Interviewer: What is the target?

Designer: A DUF1311 domain-containing protein from Comamonadaceae, possibly just one domain of it.

Interviewer: And the site?

Designer: A mostly helical surface with an adjoining loop, approached by a nanobody. All structures and binding changes here are computed, with no measurement to confirm them.

Interviewer: The target sequence is: MTSFAACASAASPPASISPYALREECSAFSQAGMHDCLAKKAASSQKELRQAEERATDTLSKWDEDGKYVSQSKSRLATSIKDFSKYRDTQCDFQASLSGGGAGNSREIGRLACVSELNYVRARQLLEAVNDLPLK

The starting nanobody, numbered sequentially along its chain, is: QVQLVESGGGLVQAGGTLKLSCAASGSISRFLILAWYRQAPGKQRELVASIGFLGTTMYADSVKGRFTISKDNAENTLYLRMNSLKPEDTAVYYCKAEDFTIFGSISYWGQGTQVTVSS

Co-folded model of the target and the binder:
């Protein structure tokens, strides 16, 4: 029972929760550097979202269900995709505006972080929604 | 609760190659972002590379073309292959697994592995 402290020191740090995760991920010494990092992250998140949308649509095409209901669900997915894009852009414009007359790139940095986070969350949401469908 | 353990660091001459591994104690397939960070003495921790849930990669400009991030969901391992290493790549390298919720992010960090590039 004498060596328990040495064994405990190898453990990974506990998980952290942060409302600013992508800003922290892109932290840099300058706002211009942070902006460039977040712009790349937003572009990457958009690619992830497009892939998730295509995979969700493809999964619906293989769904072991009556073609009437498959077609209905694909139509509703198309509408949901469009509505998400509008929501994301207006929500992130709203969140960016909360910087007010703040300095430099602070509005655009906030907008890019918001867009990136919403895209990543949406991409997983879409795939989780179709993951368990019985396939033909 | 996932634990992350990095390995593969060490001392290497400039121009050399290293491959870092980050072994997870649980599934990595569901994390939205897996990433490598590095921290040199006296500097802030910086993002090196990330890979998304569906495999989309991103690289810091300073490493693009030289470093490659990859993952193996079946082995629950994240990798960083580092080619053409430079003395300025000297740092402690950390892996990170990240998930987002509508209330914020949940992050898991490794303990880090030292990479030293001699001139």
């Amino acid at each position: 029972m004498t060596s328990f402290a040495a064994c405990a020191s190898a453990a990974s740090p506990p998980a952290s929760i942060s409302p600013y995760a992508l800003r922290e991920e892109c932290s840099a010494f300058s706002q211009a550097g942070m902006h460039d990092c977040l712009a790349k992250k937003a572009a990457s998140s958009q690619k992830e979202l497009r892939q998730a949308e295509e995979r969700a649509t493809d999964t619906l095409s293989k769904w072991d269900e009556d073609g009437k209901y498959v077609s209905q669900s694909k139509s509703r997915l198309a509408t949901s995709i469009k509505d998400f894009s509008k929501y994301r852009d207006t929500q992130c414009d709203f969140q960016a505006s909360l910087s007010g007359g703040g300095a430099g790139n602070s509005r655009e940095i906030g907008r890019l972080a918001c867009v990136s986070e919403l895209n990543y969350v949406r991409a997983r949401q879409l795939l989780e929604a179709v993951n368990d469908l019985p396939l033909k | 609760q996932v634990q992350l353990v990095e390995s593969g660091g060490g001392l290497v001459q400039a121009g050399g190659t290293l491959k870092l591994s980050c072994a997870a104690s649980g599934s990595i397939s569901r994390f939205l972002i897996l990433a490598w960070y590095r921290q040199a003495p006296g500097k802030q921790r910086e993002l090196v590379a990330s890979i998304g849930f569906l495999g989309t990669t991103m690289y810091a400009d300073s490493v693009k073309g030289r470093f490659t991030i990859s993952k193996d969901n079946a082995e629950n391992t994240l990798y960083l292959r580092m080619n053409s290493l430079k003395p300025e790549d000297t740092a402690v390298y950390y892996c990170k697994a990240e998930d987002f919720t509508i209330f914020g992010s949940i992050s898991y960090w490794g303990q880090g592995t030292q990479v030293t590039v001699s001139s």

Would ordering Tyr108Leu give me a better binder?

Designer: No, a predicted equivalent, so the starting nanobody remains the working design. In CDR3, Tyr108 rests against the target's Ala15. Leucine makes no steady contact, while binder Phe100 picks up target Val121. The tyrosine's contact seems dispensable.

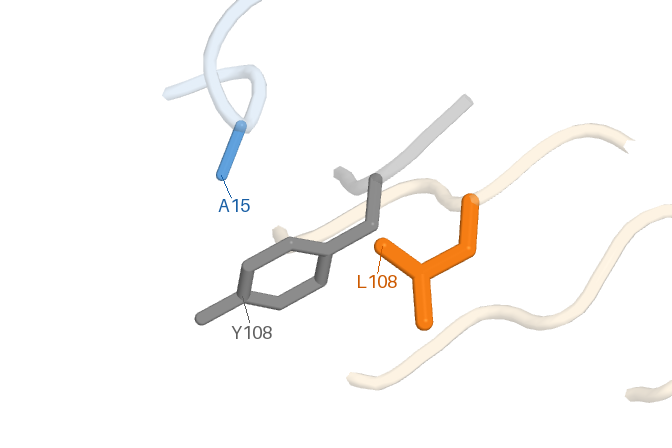
Tyr108Leu beside target Ala15, with the old side chain gray, the new one orange and target residues blue. Each close-up shows one of several predicted models, with close polar atoms joined by dashes; some don't hold up in repeat predictions, and the text doesn't count them.

Interviewer: Give me a call on Ile33Ser: keep, cut or indifferent?

Designer: Indifferent; predicted binding is flat, so isoleucine stays. This CDR1 residue lies against the target's Tyr120, whereas serine only grazes target Lys41. Losing that hydrophobic contact apparently costs little.

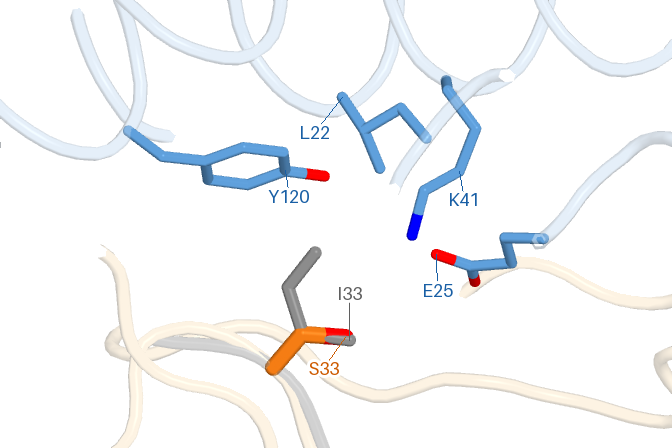
Ile33Ser with target Leu22, Glu25, Lys41 and Tyr120.

Interviewer: Does Ile106Glu outperform the working design?

Designer: Yes, it is predicted to, and it joins the working design. In CDR3, Ile106 only brushes the target's Ala15, Ser16 and Ile17. Glutamate has no steady partner, though binder Phe100 gains target Glu117. A charged group may suit a largely exposed position, but the contacts don't settle the cause.

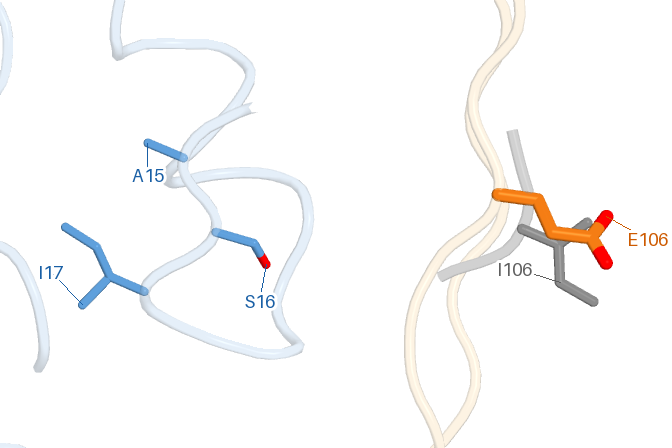
Ile106Glu near target Ala15, Ser16 and Ile17.

Interviewer: Is Leu54Pro expected to keep, gain or lose binding?

Designer: Likely to lose a great deal, so it is dropped. In CDR2, Leu54 nestles against the target's Glu48, Gln51, Ala52 and Leu127, and its backbone hydrogen-bonds to Glu48. The proline variant cannot be placed reliably. Proline lacks an amide hydrogen and restricts the backbone, so it may break that bond or distort the loop.

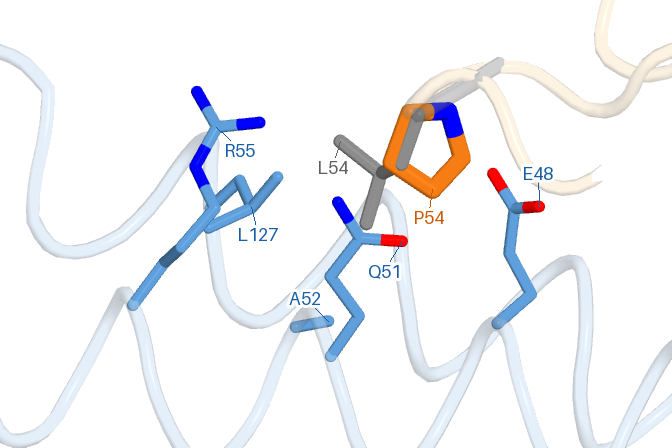
Leu54Pro laid onto the earlier pose, with target Glu48, Gln51, Arg55 and Leu127.

Interviewer: With Leu54Gly, would binding suffer?

Designer: No, predicted binding improves, and the edit is carried forward. Glycine gives up leucine's packing, but its backbone bonds to both Glu48 and Arg55 of the target. The pose shifts: binder Lys96 gains a salt bridge to target Glu25, binder Tyr37 stops packing there, and binder Gln44 meets target Ala28. I infer that backbone freedom matters more here than bulk.

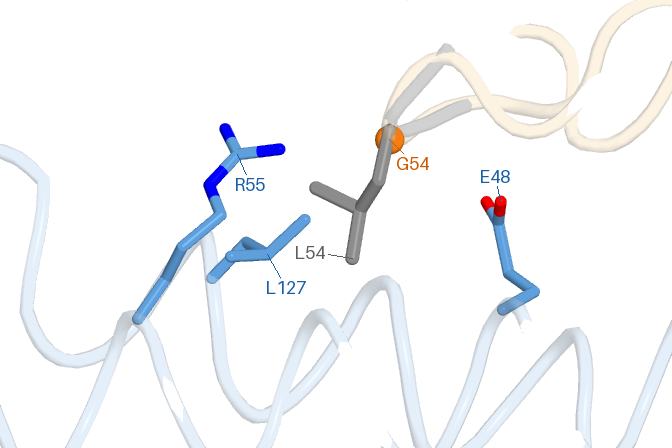
Leu54Gly with target Glu48, Arg55 and Leu127, the old binder laid onto the new pose.

Interviewer: What does Thr56Val do to binding?

Designer: Nothing notable in the prediction, so threonine stays. In CDR2, Thr56 lies against the target's Lys47 and Glu48, with side-chain hydrogen bonds to Glu48 and Gln51. Valine loses those bonds but packs against all three and retains a backbone bond to Glu48. Their shared shape may matter more than the hydroxyl.

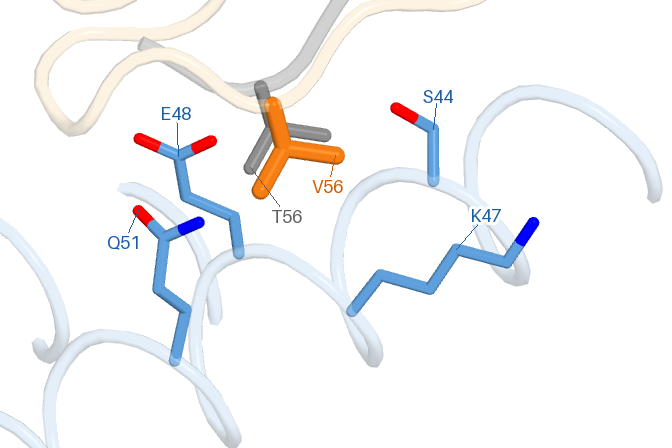
Thr56Val with target Ser44, Lys47, Glu48 and Gln51.

Interviewer: Would Asp99Glu give me a better binder?

Designer: No, a worse one by prediction, so we leave it out. Both acids at this CDR3 position form a salt bridge with the target's Arg124, and binder Tyr37 regains packing on target Glu25. Those contacts don't explain the loss; perhaps the longer side chain fits less comfortably.

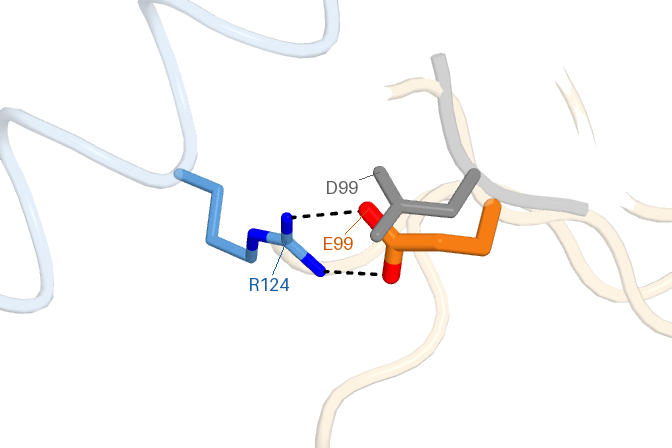
Asp99Glu with target Arg124.

Interviewer: Your call on Thr56Arg?

Designer: Cut; predicted binding worsens sharply. Threonine fits against the target's Lys47 and Glu48, but arginine yields no trustworthy pose. Since valine is tolerated, arginine may be too long, or its charge unwelcome beside Lys47.

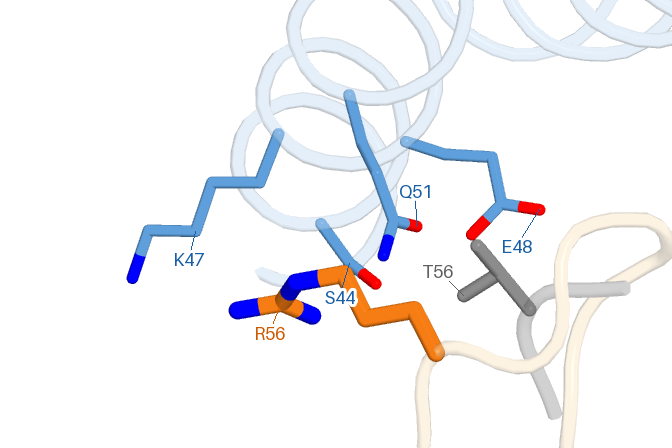
Thr56Arg with target Ser44, Lys47, Glu48 and Gln51.

Interviewer: Does Glu98Pro outperform the working design?

Designer: No, it is predicted to underperform badly, and is discarded. In CDR3, Glu98 sits near the target's Glu25, a like charge. Proline removes that pairing and just skims Glu25 and Ala21, while binder Lys96 and Ser105 add contacts with those two, respectively. The loss probably comes from proline constraining the loop, since the contacts don't account for it.

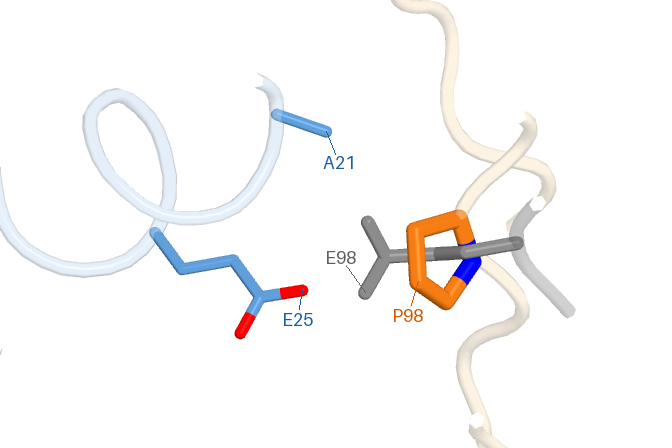
Glu98Pro with target Ala21 and Glu25.

Interviewer: Should Phe100Met keep, gain or lose binding?

Designer: Likely to lose it, so phenylalanine stays. Its ring, in CDR3, spans the target's Ala21, Leu22, Glu117, Tyr120 and Val121. Methionine holds only Glu117 and Val121, and the pose moves. A broad, rigid ring seems to cover this largely hydrophobic patch better than a flexible chain.

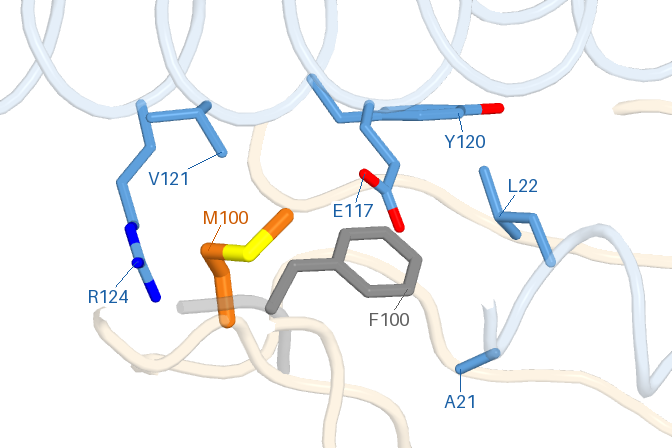
Phe100Met with target Ala21, Leu22, Glu117, Tyr120 and Val121.

Interviewer: If Gly52Ala were made, would binding suffer?

Designer: No, it is expected to improve, and the working design takes it. In CDR2, Gly52 hardly reaches the target's Glu48, while alanine packs against both Glu48 and Tyr120. Binder Met58 loses target Ser44, but the new methyl plausibly fills a small gap that counts for more.

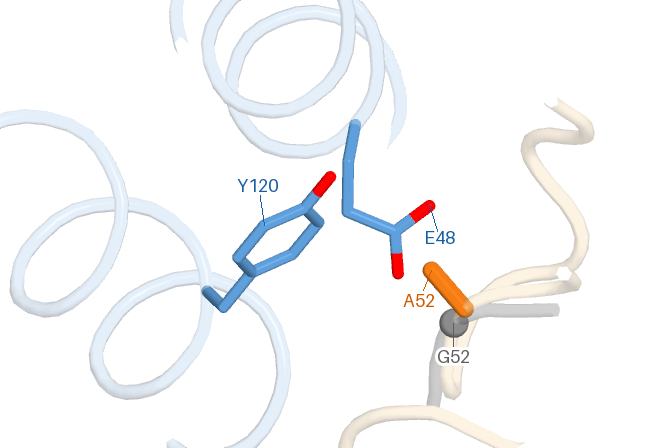
Gly52Ala with target Glu48 and Tyr120.

Interviewer: What does Phe103His do?

Designer: Predicted binding holds steady, and we don't adopt it. In CDR3, Phe103 only grazes the target's Ile17, and histidine finds no lasting contact. The pose shifts and binder Ser105 loses its backbone bond to target Ser18, apparently at little cost.

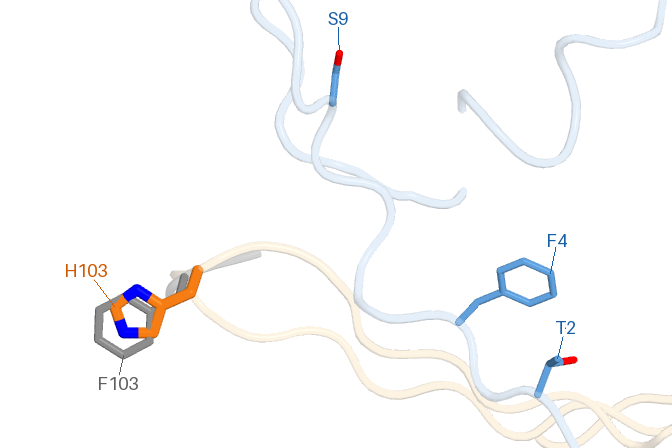
Phe103His with target Thr2, Phe4 and Ser9.

Interviewer: Would ordering Ser105Gly get me a better binder?

Designer: No, an equivalent one in the prediction, so serine remains. Glycine trades that CDR3 backbone bond to the target's Ser18 for faint contact with Ser16 and Ser18. This again suggests the bond is optional.

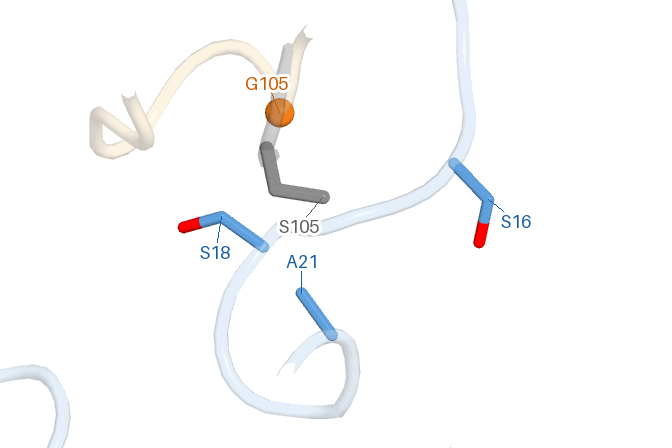
Ser105Gly with target Ser16, Ser18 and Ala21.

Interviewer: Keep, cut or indifferent on Glu98Leu?

Designer: Indifferent; computed binding is flat, and glutamate stays. Leucine removes the like charge near the target's Glu25 but only brushes Ala21, Leu22 and Glu25, while binder Tyr108 loses target Ala15. The repulsion seems minor, and proline's trouble looks more like a backbone effect.

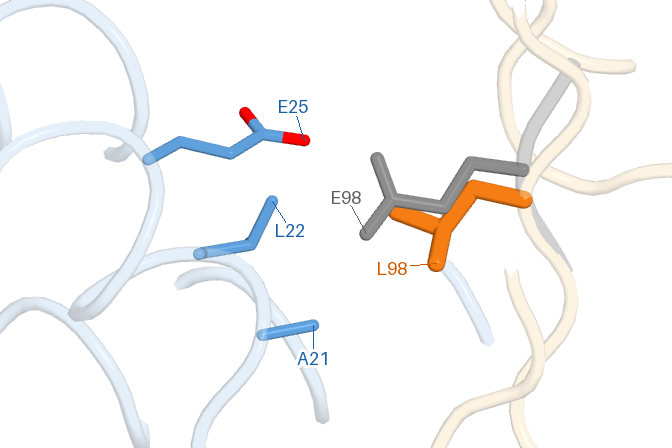
Glu98Leu with target Ala21, Leu22 and Glu25.

Interviewer: Does Tyr108Ile outperform the working design?

Designer: No, they are predicted to perform alike, so tyrosine stays. Like leucine, isoleucine gives up the target's Ala15. Binder Phe100 loses target Tyr120, binder Ser105 loses its Ser18 bond, and binder Met58 regains target Ser44. Position 108 appears tolerant.

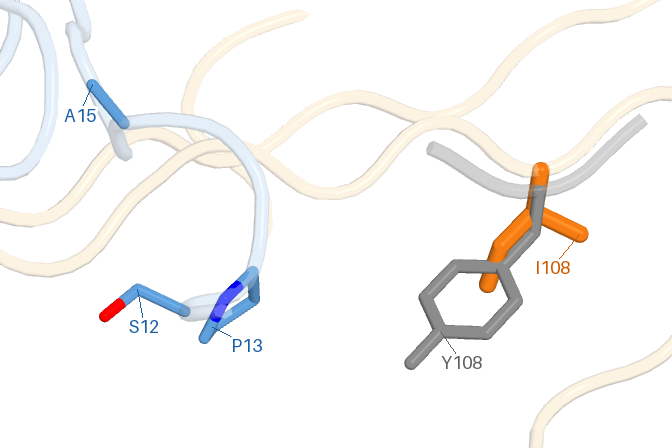
Tyr108Ile with target Ser12, Pro13 and Ala15.

Interviewer: Which design comes out best?

Designer: The one carrying Ile106Glu, Leu54Gly and Gly52Ala. It is predicted to bind far better than the start, with a confidently modelled interface.

Its sequence is: QVQLVESGGGLVQAGGTLKLSCAASGSISRFLILAWYRQAPGKQRELVASIAFGGTTMYADSVKGRFTISKDNAENTLYLRMNSLKPEDTAVYYCKAEDFTIFGSESYWGQGTQVTVSS

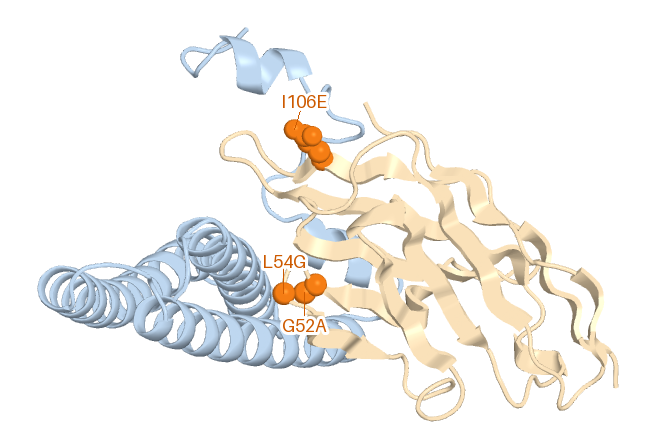
The whole final complex, target pale blue and binder pale orange, with side chains that differ from the start as orange spheres.

Interviewer: So what does this target want from a binder?

Designer: The predictions favor a compact CDR2 against the target's Glu48: alanine at 52, glycine at 54 with its backbone bonding to Glu48 and Arg55, and a small branched residue at 56. In CDR3 they favor Phe100 across the patch around target Leu22, Tyr120 and Val121, the short Asp99 paired with target Arg124, and glutamate over isoleucine at 106.

Binder Leu32, Phe53 and Met58 add modelled packing, and Asp61 and Lys96 form salt bridges with target Lys40 and Glu25, though no round varies them. Binder positions 33, 103, 105 and 108 tolerate the edits tried. The predictions count against proline at 54 or 98, arginine at 56, glutamate at 99 and methionine at 100.